Side-chain swaps in a nanobody directed at a head-tail connector protein

The target is a head-tail connector protein from Ruminobacter sp., or possibly one domain of it. The site is a mostly helical surface with a few loop residues, combining acidic, polar, nonpolar and basic side chains.

Target sequence: MSVTLEEIRLYLRVDGNSDDSLIETLKDSAEQLCSDILRNDDHDVLYGTKYGKAAVLYAINYMYEHRTEADWSALKKSLRAMLSGARRESF

The binder is a 113-residue nanobody that starts as: QVQLVESGGGLVQPGRSLRLSCAASGYSFSRRALAWYRQAPGKQRELVASISSSGSADYADSVKGRFTISRDNGKNTVYLQMNSLKPEDTAVYYCNVYYSEYWGQGTQVTVSS

Backbone model:
């Protein structure tokens, strides 16, 4: 259910496997950031939410493009909106 | 509350070795990529080494072959083994949960004769 290395390469439009170590690092960081927002460290919960996979991919792309100048507050705001959209709809 | 605490810095002569440690409290490293950065006076902070949750490591060209990053998830700790130290390695070294806002306070490494 989690994003695969191949899916991340496709999403980032990266050819070949020379960036695989970096991609694994970004996946680990994105998954944990999203899990922290959900307050649940079970990745099956993350990927079971409506926008969980999309939020992880969004975070990966953001981190890939903003390595040293990341605005963590802005990123968390975007992820929070993606991850809590289903909660507002499921009153 | 998340705290990252570095230790092991100091003054050493060129050619010697030093081992840095960084332990976390209030936070588990076990599924996290971890990094060491450094910042010399008047310079920008630069990435020195990173290590994925599975143990895959990457290094800046300037330290490749001399420095080794490692992790011990059981102790919630990341290490930087620094061999063949040069005066150019003089900097404050920071532990970071890679691609996150969590940073340590830094530990000074000075390489001087």
């Amino acid at each position: 259910m989690s994003v695969t290395l191949e899916e991340i390469r496709l999403y980032l439009r990266v050819d070949g496997n020379s960036d695989d170590s970096l991609i694994e690092t970004l996946k680990d960081s994105a998954e944990q950031l999203c899990s922290d927002i959900l307050r649940n460290d079970d990745h099956d919960v993350l990927y079971g939410t409506k926008y969980g996979k999309a939020a992880v991919l969004y975070a990966i792309n953001y981190m890939y493009e903003h390595r040293t100048e990341a605005d963590w507050s802005a990123l968390k705001k975007s992820l929070r909106a993606m991850l809590s959209g289903a909660r507002r709809e499921s009153f | 509350q998340v705290q990252l605490v570095e230790s092991g810095g100091g003054l050493v002569q060129p050619g010697r070795s030093l081992r840095l440690s960084c332990a976390a409290s209030g936070y588990s490293f076990s599924r996290r990529a971890l990094a060491w950065y450094r910042q010399a006076p008047g310079k920008q902070r630069e990435l020195v080494a990173s290590i994925s949750s599975s143990g895959s490591a990457d290094y800046a060209d300037s330290v490749k072959g001399r420095f080794t990053i490692s992790r011990d998830n059981g102790k919630n700790t990341v290490y930087l083994q620094m061999n063949s130290l040069k005066p150019e390695d003089t900097a404050v070294y920071y532990c970071n949960v890679y691609y996150s806002e969590y940073w340590g306070q830094g530990t000074q490494v000075t390489v001087s004769s």

Every structure and binding outcome described here is computed rather than measured. Numbering is sequential along each chain and follows no antibody scheme. Each step applies one or more swaps to the template, the best design so far.

Step 1 makes Y99M in CDR3, where the tyrosine lies against target Leu22, Leu26, Met63 and Arg67. Once Y99M is introduced, the predicted interaction strengthens, and the swap is kept. Met99 retains Met63 and Arg67 and trades the leucines for target Trp72, while binder Ser56 gains a hydrogen bond to target Glu24. A flexible nonpolar chain may fit this patch better than a rigid ring.

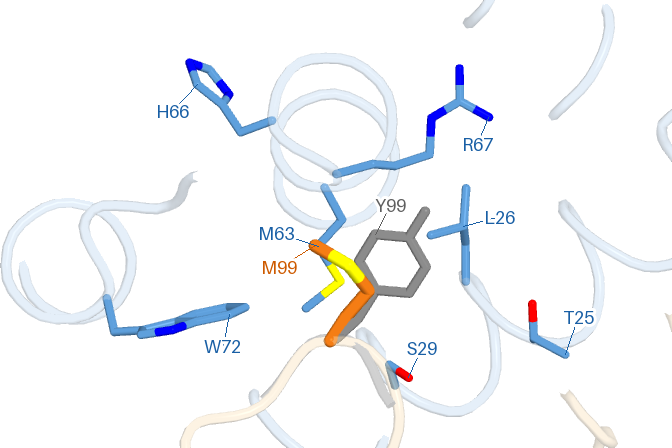
Y99M, with the old side chain gray, the new one orange and target residues, including Met63, Arg67 and Trp72, blue. Only one of the repeated predictions is pictured each time, with dashes for its possible hydrogen bonds; some don't hold up in repeat predictions, and the text doesn't count them.

Step 2 combines R32L in CDR1 with S56A and D58N in CDR2. Arg32 contacts target Gln32 and forms a salt bridge with Asp36, Ser56 bonds to Glu24, and Asp58 grazes target Ser21. This variant is expected to bind more avidly than the template and replaces it. Leu32 keeps the Gln32 contact, and Ala56 and Asn58 settle against Ser21. Closer packing may outweigh losing the salt bridge, the Ser56 bond and a hydrogen bond from binder Ser28 to target Asp41, though no single swap can be credited.

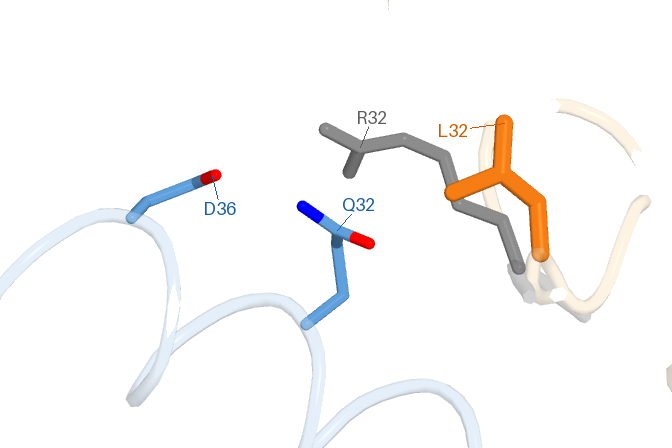
R32L beside target Gln32 and Asp36.

Step 3 makes Y27N in CDR1 with S52D and A56V in CDR2. Tyr27 rests on target Gln32 and Asp36, Ser52 bonds to Glu24 and contacts Thr25, and Ala56 meets Ser21. According to the structural model, the set greatly decreases binding. Asn27 only brushes Asp41, Val56 scarcely reaches Ser21, and binder Ala33, Ser54 and Asn58 lose contacts. Asp52 keeps Thr25 but loses Glu24 and sits near target Asp28, so charge repulsion plausibly contributes.

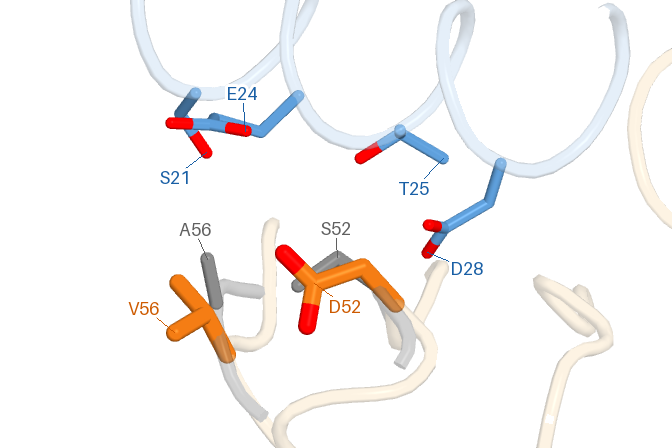
S52D and A56V with target Ser21, Glu24, Thr25 and Asp28.

Step 4 makes E101R in CDR3, where the glutamate lies against target Trp72 and forms a salt bridge with Lys76. E101R seems to diminish predicted affinity. Both interactions disappear, and the arginine's positive charge probably repels the nearby lysine.

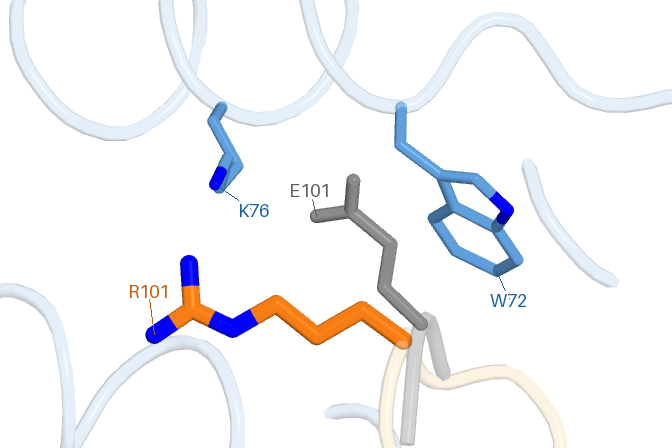
E101R with target Trp72 and Lys76.

Step 5 makes S100G at a CDR3 serine that grazes target Trp72. As a result, modelled affinity decreases. Gly100 has no stable contact, but so small a change hardly explains the loss; glycine may loosen the loop.

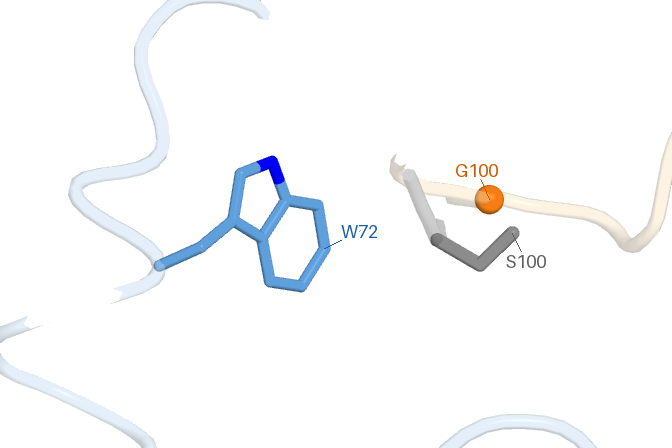
S100G near target Trp72.

Step 6 makes E101P, again replacing the glutamate that meets target Trp72 and Lys76. Once proline is introduced, the predicted interaction weakens sharply. Pro101 still touches Trp72, and binder Tyr98 picks up target Leu22, but the salt bridge is gone. Both swaps at this position suggest that the charge pair matters, and proline may also strain the backbone.

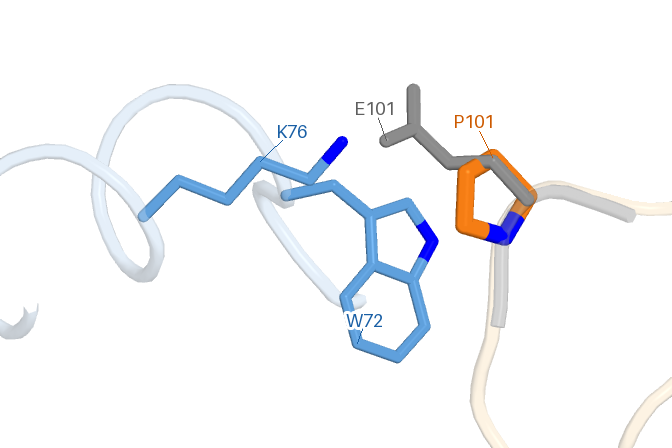
E101P with target Trp72 and Lys76.

Step 7 makes Y98L in CDR3, where the tyrosine rests on target Thr25 and shares a backbone hydrogen bond with Ser29. The variant is expected to bind far less avidly than the template. It cannot be placed reliably on the target, so its contacts are unknown. Leucine may be too small to replace the ring.

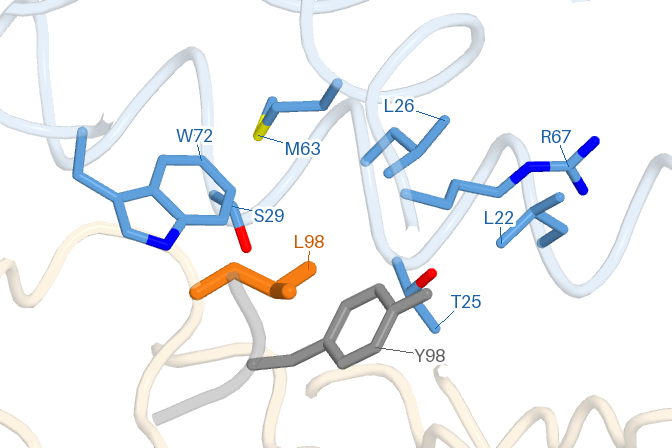
Y98L among target Leu22, Thr25, Leu26 and Ser29.

Step 8 combines Y27W, R31Y and A33V in CDR1. Tyr27 contacts target Gln32 and Asp36, Arg31 bonds to the Asp41 backbone and touches His43, and Ala33 sits against Thr25 and Asp28. According to the model, binding decreases greatly. No dependable arrangement emerges. Crowding by tryptophan or valine is possible, but the three effects cannot be separated.

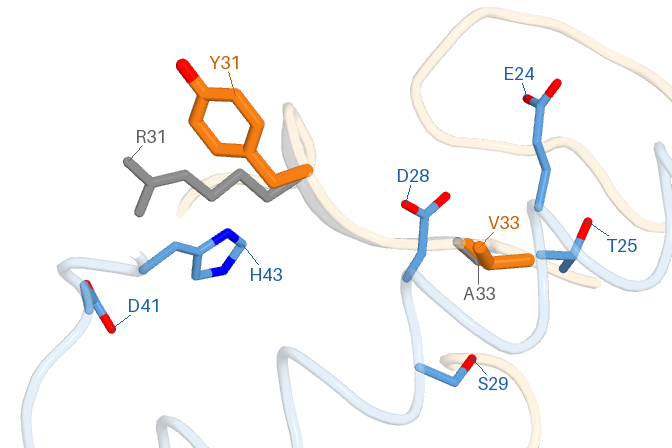
R31Y and A33V laid onto the template's pose, with target Thr25, Asp28, Asp41 and His43.

Step 9 makes A56S, restoring the original CDR2 residue where alanine contacts target Ser21. The swap seems to leave predicted affinity intact, and the template keeps alanine. Ser56 touches Ser21 and regains its bond to Glu24 without evident benefit. The gain in step 2 therefore probably comes from R32L, D58N or both.

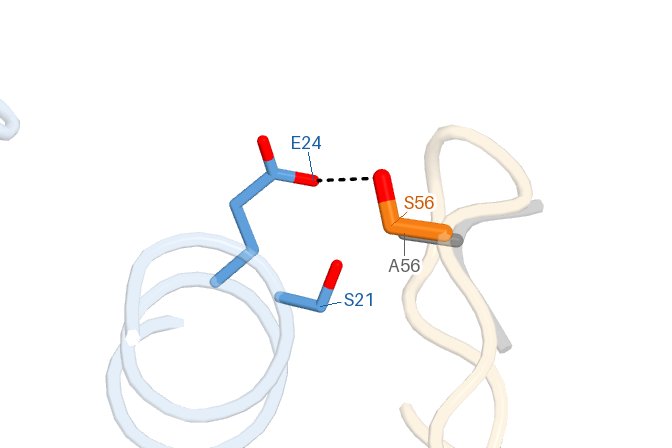
A56S with target Ser21 and Glu24.

Step 10 makes S28T at a CDR1 serine with no stable target contact. As a result, computed affinity increases, and the swap joins the template. Thr28 only brushes target Asp41, which does not explain the gain; its branched side chain might steady the loop.

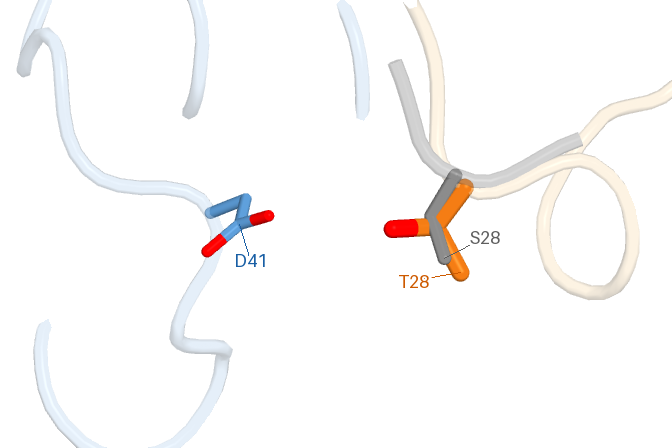
S28T near target Asp41.

Step 11 combines S50W in CDR2 with Y98E and Y102W in CDR3. Ser50 and Tyr102 lightly touch target Thr25 and Asp36, respectively, while Tyr98 engages Thr25, Leu26 and Ser29. Once these swaps are introduced, the predicted interaction weakens severely, and the binder's placement becomes uncertain. A charge beside nonpolar Leu26 and two bulky rings could each contribute.

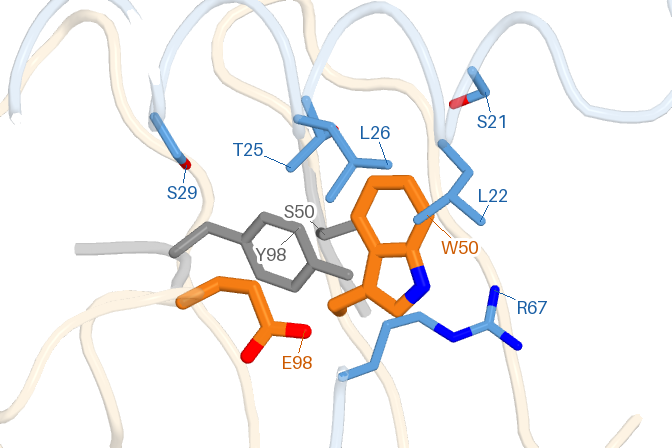
Y98E and S50W with target Ser21, Thr25, Leu26 and Ser29.

Step 12 repeats Y98L on the template that now carries Thr28, where Tyr98 meets target Thr25, Leu26 and Ser29. The variant is expected to bind far less avidly. Again no reliable complex results, supporting the inference that the tyrosine anchors CDR3 on this helix.

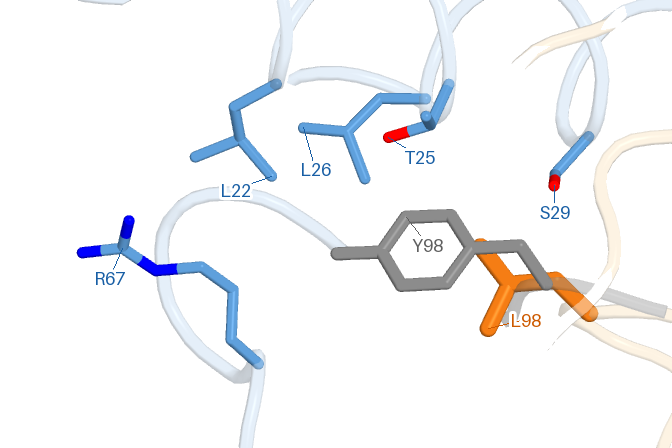
Y98L with target Thr25, Leu26, Ser29 and Arg67.

Step 13 makes S54A at a CDR2 serine that hydrogen-bonds to target Glu24. According to the model, binding is essentially unaffected, and the template stands. Ala54 only grazes Glu24, so the bond appears dispensable, perhaps because binder Ser52 also engages that glutamate.

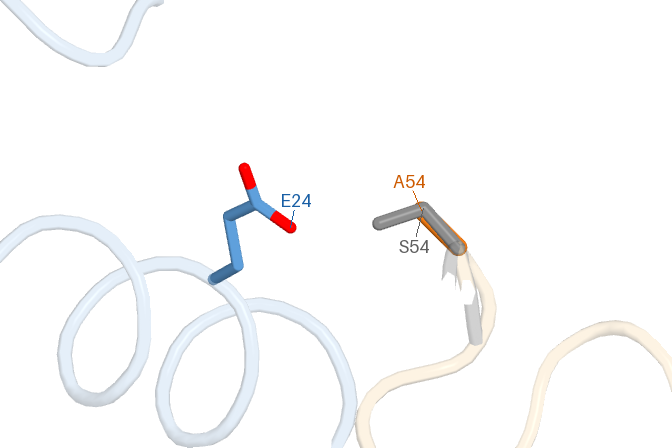
S54A beside target Glu24.

Step 14 combines I51L, S53I and A56R in CDR2. Ile51 brushes target Thr25, Ser53 forms backbone and side-chain hydrogen bonds with Asp28, and Ala56 rests on Ser21. The set seems to diminish predicted affinity greatly, leaving no trustworthy pose. Loss of the serine hydroxyl and added bulk are plausible causes, though neither is isolated.

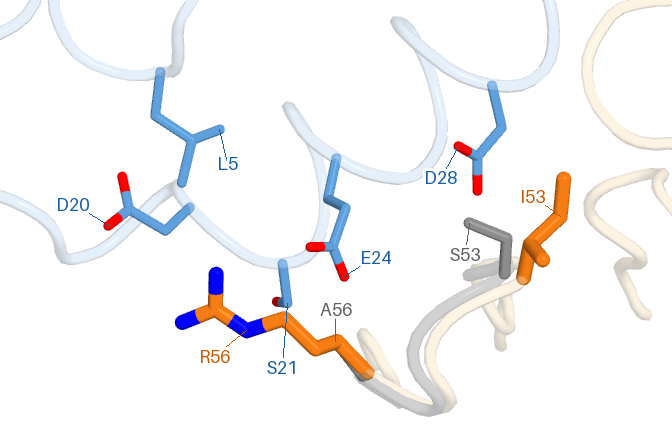
A56R and S53I with target Ser21, Glu24 and Asp28.

Step 15 makes L32F in CDR1, where the leucine lies against target Gln32. As a result, modelled affinity falls steeply. Phe32 touches the same residue, so the contacts offer no explanation; the larger, rigid ring may fit poorly.

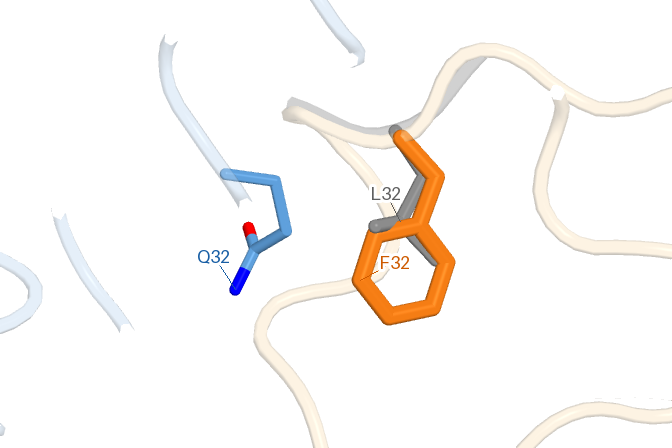
L32F beside target Gln32.

Step 16 combines R31E and L32I in CDR1 with S54T in CDR2, at residues that meet the target's Asp41 backbone, Gln32 and Glu24, respectively. Once they are introduced, the predicted interaction persists about unaltered, and the template is retained. Ile32 and Thr54 preserve their predecessors' contacts, while Glu31 loses the hydrogen bond and skims target Asp28, Asp41 and His43. Arg31 thus appears nonessential, unless the other swaps compensate.

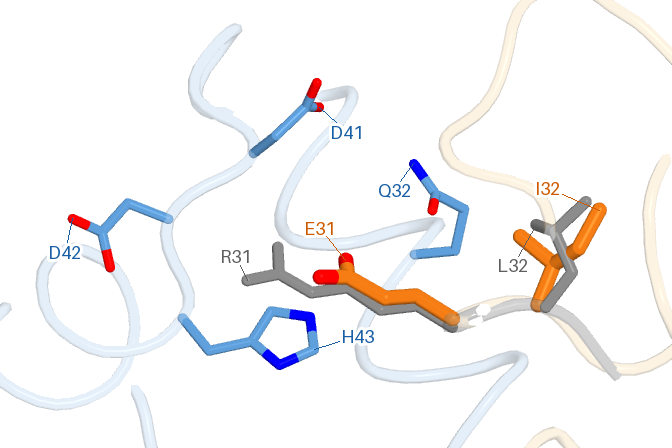
R31E and L32I with target Gln32, Asp41, Asp42 and His43.

Step 17 makes S52R in CDR2, where the serine bonds to target Glu24 and nestles against it and Thr25. The variant is expected to bind far less avidly than the template, and it has no well-defined position on the target. Although its charge complements the acidic surroundings, arginine is probably too large here.

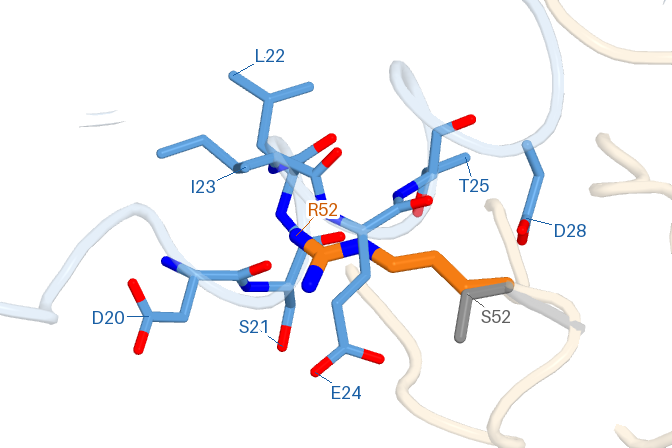
S52R laid onto the template's pose, with target Glu24, Thr25 and Asp28.

The best design carries S28T, R32L, S56A, D58N and Y99M. It is predicted to bind far better than the starting nanobody, with moderate confidence in the modelled interface.

Final sequence: QVQLVESGGGLVQPGRSLRLSCAASGYTFSRLALAWYRQAPGKQRELVASISSSGAANYADSVKGRFTISRDNGKNTVYLQMNSLKPEDTAVYYCNVYMSEYWGQGTQVTVSS

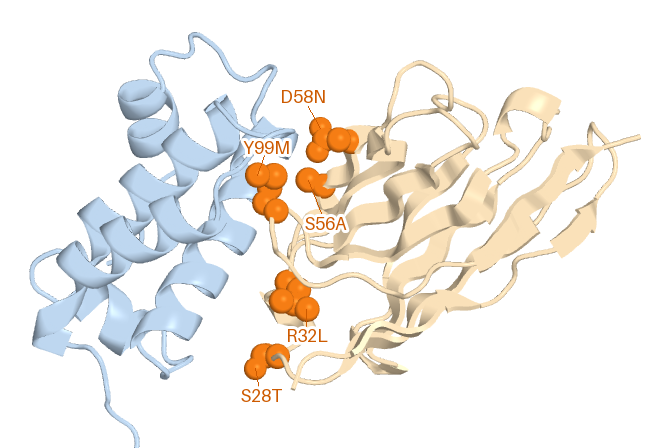
The final complex, with the target pale blue, the binder pale orange and side chains that differ from the start as orange spheres.

The predictions favor a CDR3 with Tyr98 on target Thr25 and Leu26, a flexible nonpolar Met99 against Met63, Arg67 and Trp72, and an acidic Glu101 facing Lys76. Along the target helix bearing Glu24 and Asp28, they favor a small hydrogen-bonding Ser52 and, on evidence from combined swaps only, Ser53 and Ala33. In CDR1 they favor threonine at 28 and a medium aliphatic side chain at 32, with Tyr27 retained against target Gln32 and Asp36. Binder positions 54 and 56 accept either serine or alanine, and 31 appears tolerant.

The same predictions argue against replacing the binder's Tyr98, breaking the salt bridge at 101, or placing glycine at 100, phenylalanine at 32, or a bulky or charged residue at 52.